Nanobody edits at a mixed polar and nonpolar site on LicT

A surface that mixes greasy side chains with hydrogen-bonding groups poses a chemical problem: a binder must shield the former from water without leaving the latter buried and unpaired. The target here, the PRD domain of the transcription antiterminator LicT from Bacillus subtilis, presents such a surface across its helices and loops. All structures and binding effects described here are computed predictions, not experimental observations.

Target sequence: DIPIECMEVSEEIISYAKLQLGKKLNDSIYVSLTDHINFAIQRNQKGLDIKNALLWETKRLYKDEFAIGKEALVMVKNKTGVSLPEDEAGFIALHIVNAELNEEMP

Starting nanobody (VHH) sequence: EVKLVESGGGLVQPGGSLRLSCAASGFISLIIAIGWYRQTPGKQRDLVADILLGRIINYGDSVKGRFTISRDNTKNTVYLQMNSLKPEDTAVYYCAARTLRDIQKEYWGQGTQVTVSS

Backbone model:
């Protein structure tokens, strides 16, 4: 059901995140991020983008992860042609943060 | 889906203390926000305390300095230590959580009654 380009870009983002952070990420991120990106593209194509209620906190507390989220939007655009809003960089950063926390023992 | 079960409510005298627990189960690895709200009849639910993004702790103005939220990750339980209780703290206390799957959706427990009476 999920387009192969969503799986490919998610793997690219996760690999980039591991390198940039120098940390292990819980494997649940592969499924969760791929699902999120797929739905984010679908929402965007329907004009139904959603706001990220934690965007401000994410930018302040998880600066590195947010920067990775912004680079991830570039990767999504390059792979799929879709330009996702900054709120989605925040969501991607949250998936990365969650994977860090779950690896550290919930 | 996430299930939240509150416990620890009861009747206490003004100035007393009470400790609430919120046990989380289900897809708990996706919880990114969890905390406590309270509601008196006829009013909206008010934030009491929460933990956001594993690090950010917020308190409602009326409980700062008296209440402490904490989390035991090994038990998947969030606690609310309530000290110096006042009659105006009387309310039903609810545990609520948000998950990364749908950050706009909140999961709620059934609530536990706290009554502070002289």

Residues are numbered sequentially along each chain, rather than by an antibody scheme. In the starting model, all three of the binder's recognition loops meet the target: CDR1 at target Asn98 and Asn102, CDR2 around target Leu54 and Tyr62, and CDR3 around target Phe91 and His95. Each step edits the reference, the best design so far, which is initially the starting nanobody.

Step 1. Leu30Ser, in CDR1, is disfavored by the calculation. The leucine only grazes target Asn98, yet with serine the model cannot place the binder reliably. So slight a contact does not explain the loss, and the reference keeps leucine.

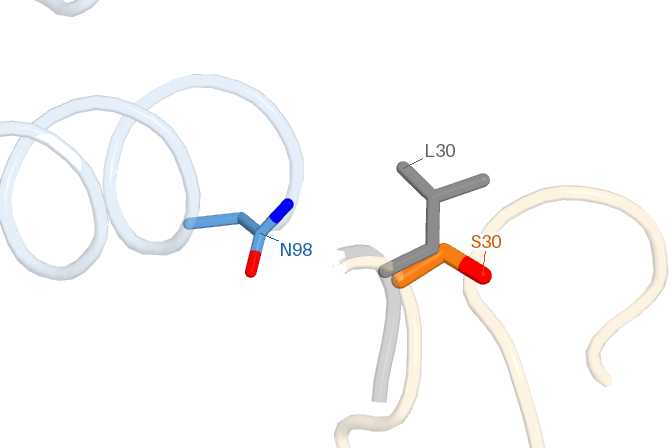
Binder edit Leu30Ser beside target Asn98, with the old side chain in gray, the new one in orange and the target residue in blue. Dashes in these pictures mark polar contacts in a single prediction; the discussion ignores those that don't recur across predictions.

Step 2. With Leu52Phe, in CDR2, computed binding goes down. The leucine lightly touches target Leu54, while the variant has no dependable docked structure. A larger, rigid ring may fit poorly here, and the edit is dropped.

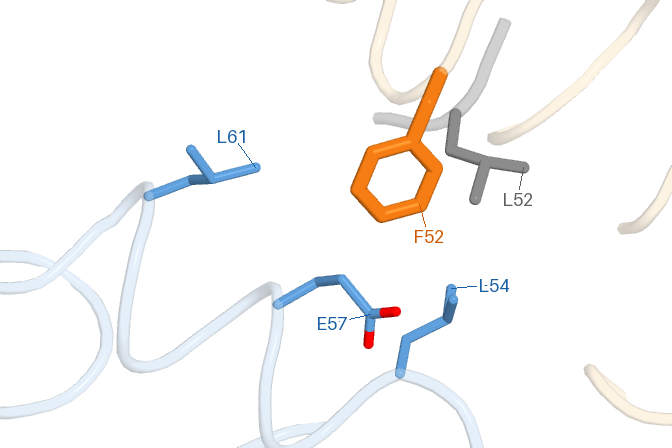
Binder edit Leu52Phe with target Leu54, Glu57 and Leu61.

Step 3. Gln104Asp, in CDR3, probably lowers computed binding. Glutamine hydrogen-bonds to the backbone of target Lys51, whereas aspartate merely brushes target Lys51 and Ala53. Binder Leu53 and Ile103 also lose their packing against target Leu54, although binder Thr74 gains target Pro106. Aspartate is shorter and its side chain cannot donate a hydrogen bond, which may account for the difference. Glutamine stays.

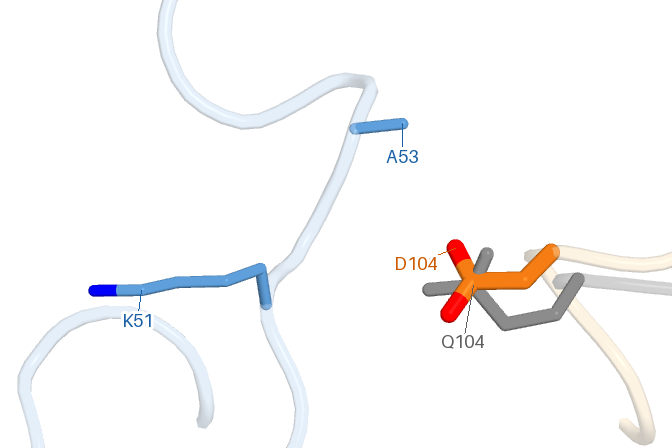
Binder edit Gln104Asp with target Lys51 and Ala53.

Step 4. Leu100His, in CDR3, is expected to hurt badly. Leucine rests against target Leu94, His95 and Asn98, and histidine leaves the binder's placement uncertain. A flat, polar ring plausibly suits this helical surface less well than a branched hydrocarbon. The reference is unchanged.

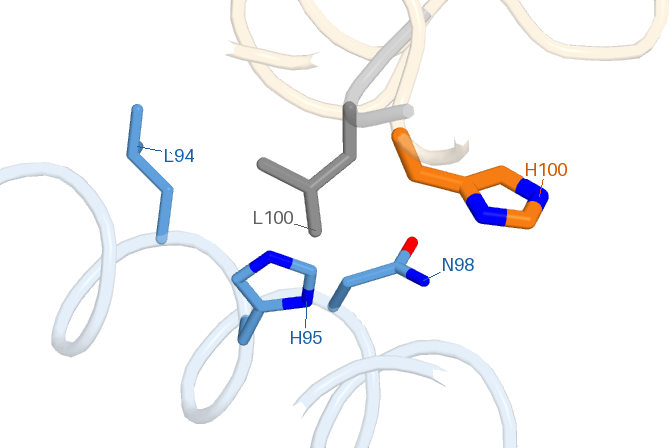
Binder edit Leu100His with target Leu94, His95 and Asn98.

Step 5. The calculation disfavors Ile28Thr, in CDR1. Isoleucine has no consistent contact with the target, so contacts do not explain why threonine yields no reliable complex. Isoleucine, which may help shape the loop, is retained.

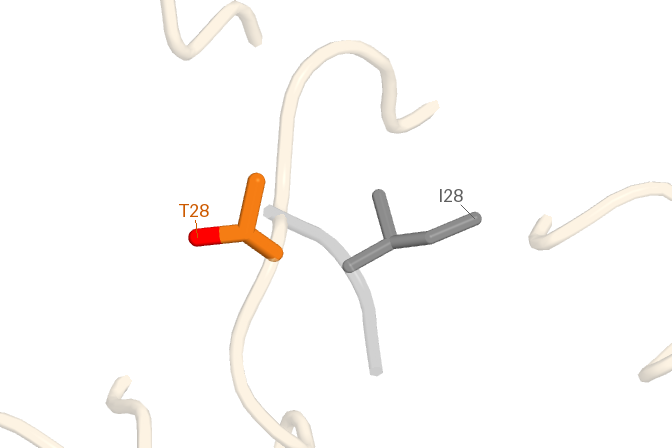
Binder edit Ile28Thr, with the old binder overlaid on the new pose and no target residue close enough to draw.

Step 6. Arg55Gly, in CDR2, lowers computed binding. Arginine lies against target Tyr62, and with glycine the model settles on no clear arrangement. Lost packing and a more flexible backbone could both contribute. The edit is discarded.

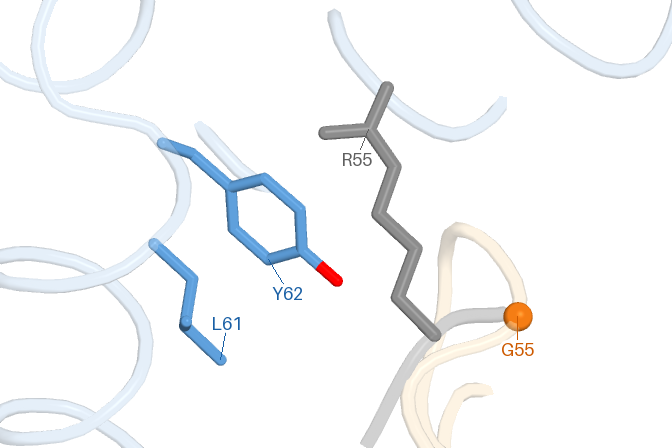
Binder edit Arg55Gly with target Leu61 and Tyr62.

Step 7. Leu30Thr is expected to hurt. As with serine, a faint contact with target Asn98 gives way to an uncertain complex. Threonine's extra methyl group apparently cannot stand in for the larger nonpolar side chain, so leucine remains.

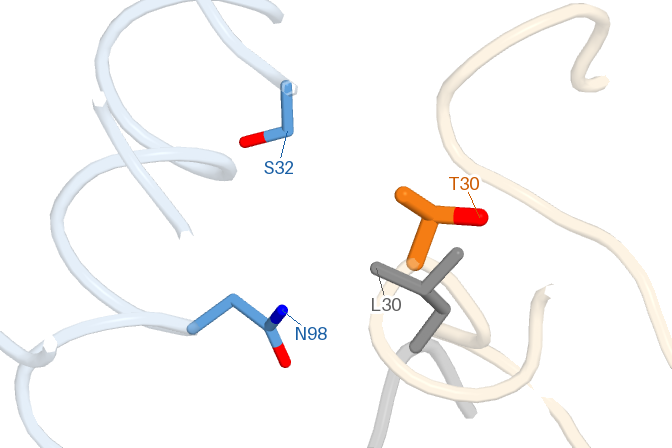
Binder edit Leu30Thr with target Ser32 and Asn98.

Step 8. Ile103Arg, in CDR3, is strongly disfavored by the calculation. Isoleucine nestles against target Leu54 and Phe91, whereas the arginine variant cannot be docked with confidence. A long, charged side chain is likely a poor partner for this nonpolar patch, and it is not adopted.

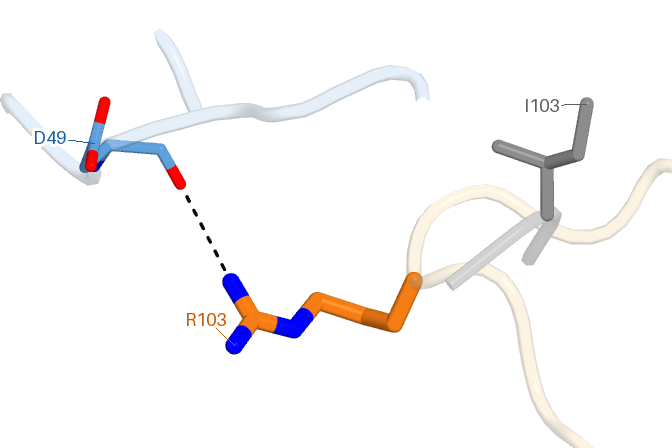
Binder edit Ile103Arg with target Asp49, the old binder overlaid on the new pose.

Step 9. With Arg55Tyr, computed binding goes down sharply. Arginine's contact with target Tyr62 is replaced by no trustworthy binding geometry. Since glycine also loses, the position may depend on arginine's flexible reach or charge rather than bulk alone. Arginine stays.

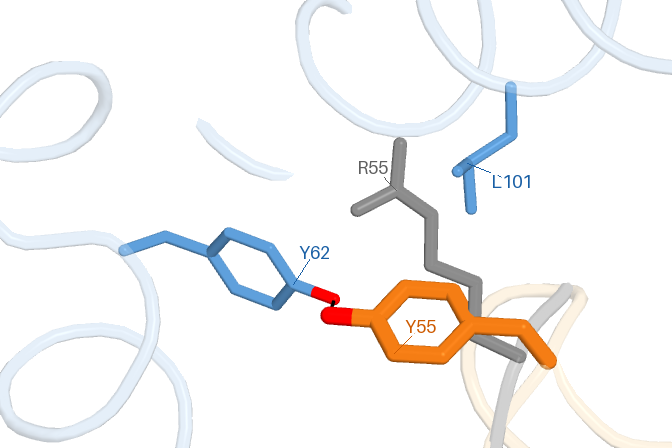
Binder edit Arg55Tyr with target Tyr62 and Leu101, the old binder overlaid on the new pose.

Step 10. Arg98Tyr, in the binder's CDR3, is expected to hurt greatly. The arginine makes only glancing contact with target Ala53, too little to explain why tyrosine leaves the complex ill defined. A role in supporting the loop is possible. The starting design remains the reference.

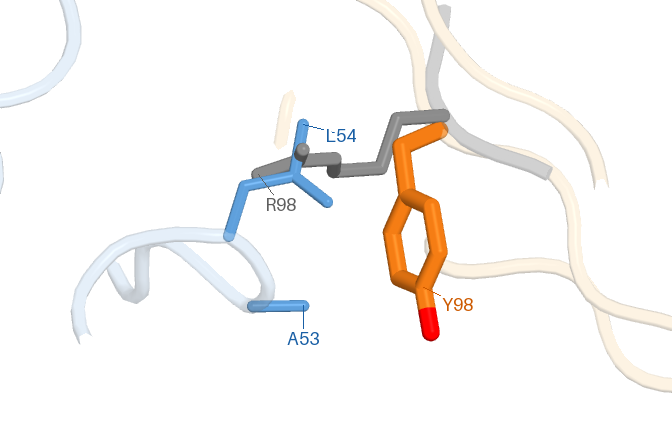
Binder edit Arg98Tyr with target Ala53 and Leu54, the old binder overlaid on the new pose.

Step 11. Ile32Glu, in CDR1, leaves computed binding about level. Both side chains lean on target Leu54, glutamate perhaps through its methylene groups. Binder Arg101 gains a salt bridge to target Asp35, binder Leu30 meets target Ser32, and binder Ile103 trades target Leu54 for Ile50, while binder Leu53 stops packing against target Tyr62. These shifts may offset one another, and the edit is not kept.

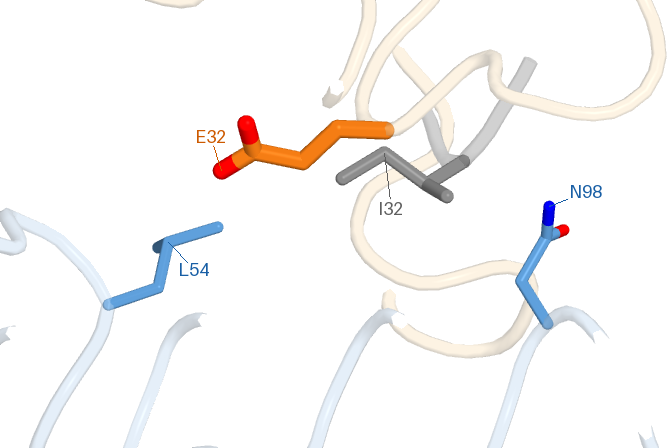
Binder edit Ile32Glu with target Leu54 and Asn98.

Step 12. Gly54His, in CDR2, is strongly favored by the calculation. Glycine scarcely reaches target Leu101, but histidine packs against it and hydrogen-bonds to target Asn98. The ring appears to serve both neighbors, offering a flat face and a polar edge. The backbone of binder Ile31 also gains a hydrogen bond to target Asn98, and binder Ile32 gains target Leu94. Binder Leu53 shifts its packing from target Tyr62 to Leu61, and binder Leu100 releases target Asn98. This design becomes the reference.

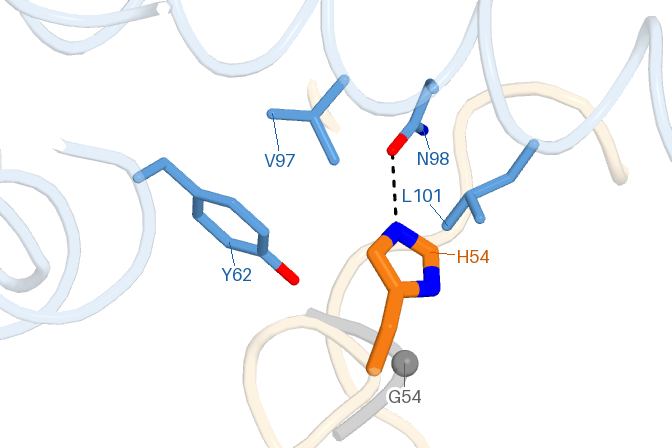
Binder edit Gly54His with target Tyr62, Val97, Asn98 and Leu101.

Step 13. Computed binding goes down with Leu30His. Leucine skims target Ser32, His95 and Asn98, and histidine keeps the light contacts with Ser32 and Asn98. The likelier cost lies next door, where binder Ser29 loses its backbone hydrogen bonds to target Asn98 and Asn102, and binder Ile31 loses its bond to target Asn98. New CDR3 contacts with target Asp35 and Ile50 do not compensate, and the edit is dropped.

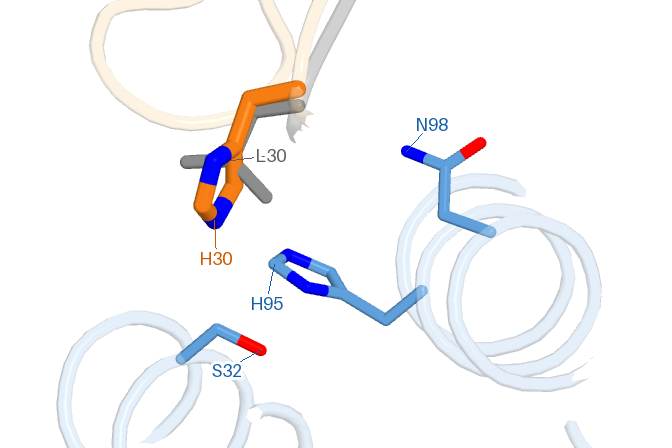
Binder edit Leu30His with target Ser32, His95 and Asn98.

Step 14. Leu30Asp is expected to hurt severely. Aspartate still grazes target Ser32 and Asn98, but binder Ile31 loses its backbone bond to target Asn98, and binder Ile32 leaves target Leu54 and Leu94. CDR3 gains contacts with target Phe91 and Asp35, to no net benefit. Serine, threonine, histidine and aspartate are all more polar than leucine, suggesting that its nonpolar bulk helps position CDR1. Leucine is kept.

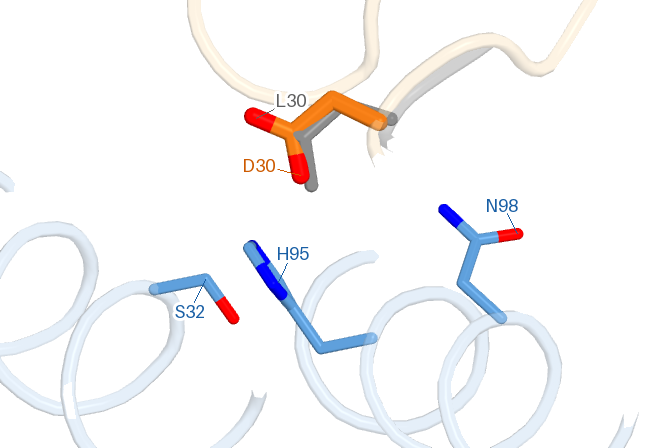
Binder edit Leu30Asp with target Ser32, His95 and Asn98.

Step 15. Leu53Met, in CDR2, makes little difference to computed binding. Methionine preserves the backbone hydrogen bond to target Tyr62 and the packing against target Leu54 and Glu57, while exchanging target Leu61 and Leu94 for Thr58 and Tyr62. Elsewhere, CDR3 gains target Asp35, Asn52 and Ala53, and binder Ile32 loses target Leu94. The trade appears even, and the reference stands.

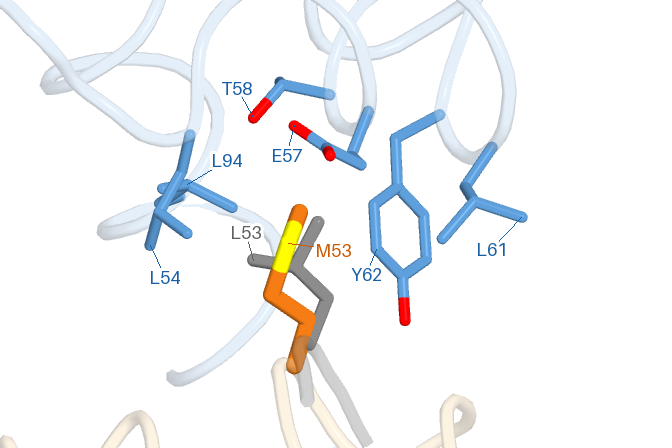
Binder edit Leu53Met with target Leu54, Glu57, Thr58, Leu61, Tyr62 and Leu94.

Step 16. Leu53Val is neither favored nor disfavored by the calculation. Valine gives up target Glu57 and Leu61, but packs against target Leu54, Tyr62 and Leu94 and retains the backbone bond. Binder Leu30 gains target Ser32, while binder Asn73 loses target Met105. Together with methionine, this suggests latitude in nonpolar shape while the backbone bond persists. The reference keeps leucine.

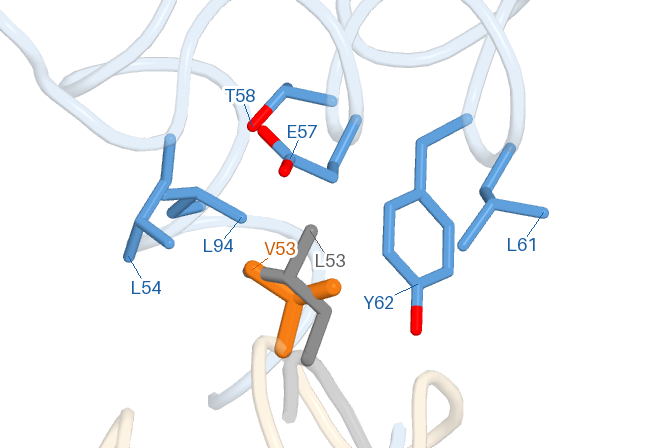
Binder edit Leu53Val with target Leu54, Glu57, Thr58, Leu61, Tyr62 and Leu94.

Step 17. His54Ser sends computed binding steeply down. Histidine engages target Asn98 and Leu101, whereas serine gives no convincing placement. Serine can form hydrogen bonds but, like glycine, is presumably too small to span both partners. Histidine is retained.

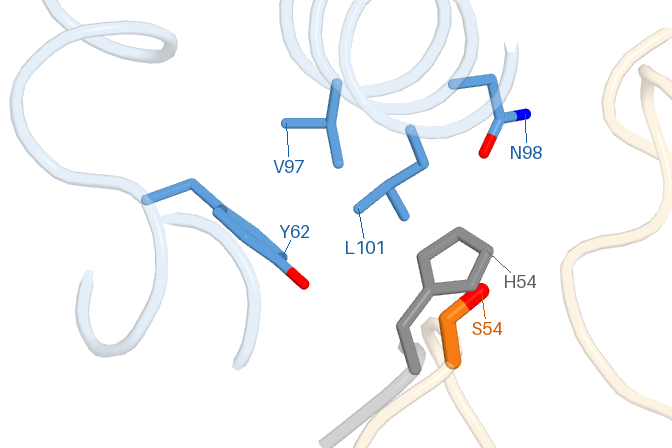
Binder edit His54Ser with target Tyr62, Val97, Asn98 and Leu101.

Step 18. Ile103Pro is expected to help. Proline keeps target Phe91 and exchanges target Leu54 for Ile50, which binder Gln104 now also contacts. The gain comes even though binder Ile32 and Leu52 lose target Leu54, and binder Arg55 loses a hydrogen bond to the backbone of target Leu61. Unlike arginine, proline keeps the position nonpolar, and its ring may also steady CDR3. The edit joins Gly54His in the reference.

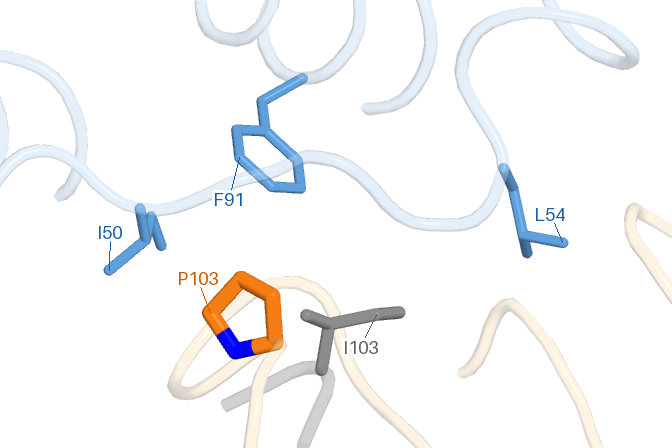
Binder edit Ile103Pro with target Ile50, Leu54 and Phe91.

Step 19. With Ser29His, in CDR1, computed binding goes up slightly. Both residues make backbone hydrogen bonds to target Asn98 and Asn102, so the contacts leave this small gain unexplained. The edit is carried into the reference.

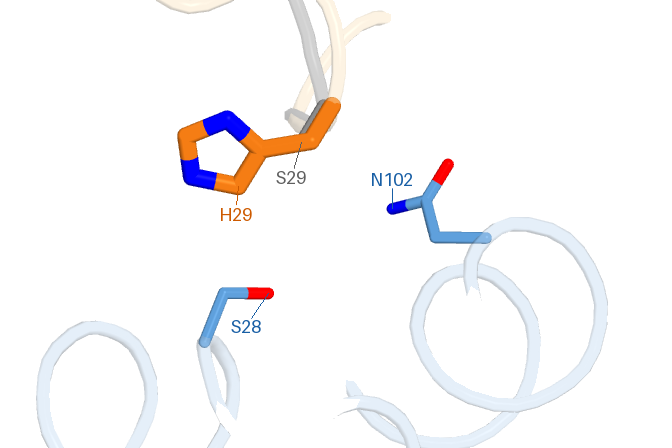
Binder edit Ser29His with target Ser28 and Asn102.

The best design overall combines Ser29His, Gly54His and Ile103Pro. Its computed binding is far better than that of the starting nanobody, and its interface is predicted with confidence.

Final sequence: EVKLVESGGGLVQPGGSLRLSCAASGFIHLIIAIGWYRQTPGKQRDLVADILLHRIINYGDSVKGRFTISRDNTKNTVYLQMNSLKPEDTAVYYCAARTLRDPQKEYWGQGTQVTVSS

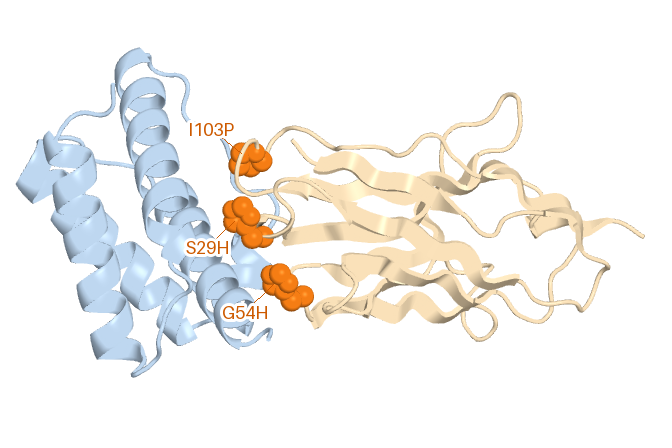
The whole final complex, with the target in pale blue, the binder in pale orange and the side chains that differ from the start as orange spheres.

The predictions favor a binder that satisfies target Asn98 and Asn102 while covering the nonpolar surface nearby. The clearest preference is for histidine at binder position 54, reaching both target Asn98 and Leu101. Binder positions 29 and 31 supply backbone hydrogen bonds to this asparagine pair, with histidine slightly preferred at 29 and leucine preferred at 30. Binder position 53 bonds through its backbone to target Tyr62 and accepts leucine, methionine or valine, while binder Arg55 and Ile56 cover target Tyr62, Glu57 and Leu61. Binder position 32 tolerates glutamate in the starting design. In CDR3, the predictions favor leucine at 100 against target Leu94 and His95, proline at 103 against target Ile50 and Phe91, and probably glutamine at 104.

On the binder, the predictions argue against polar replacements at 30, histidine at 100, arginine at 103, very small residues at 54, and glycine or tyrosine at 55. They also disfavor threonine at 28, phenylalanine at 52 and tyrosine at 98, so a position with little target contact should not be assumed free to change.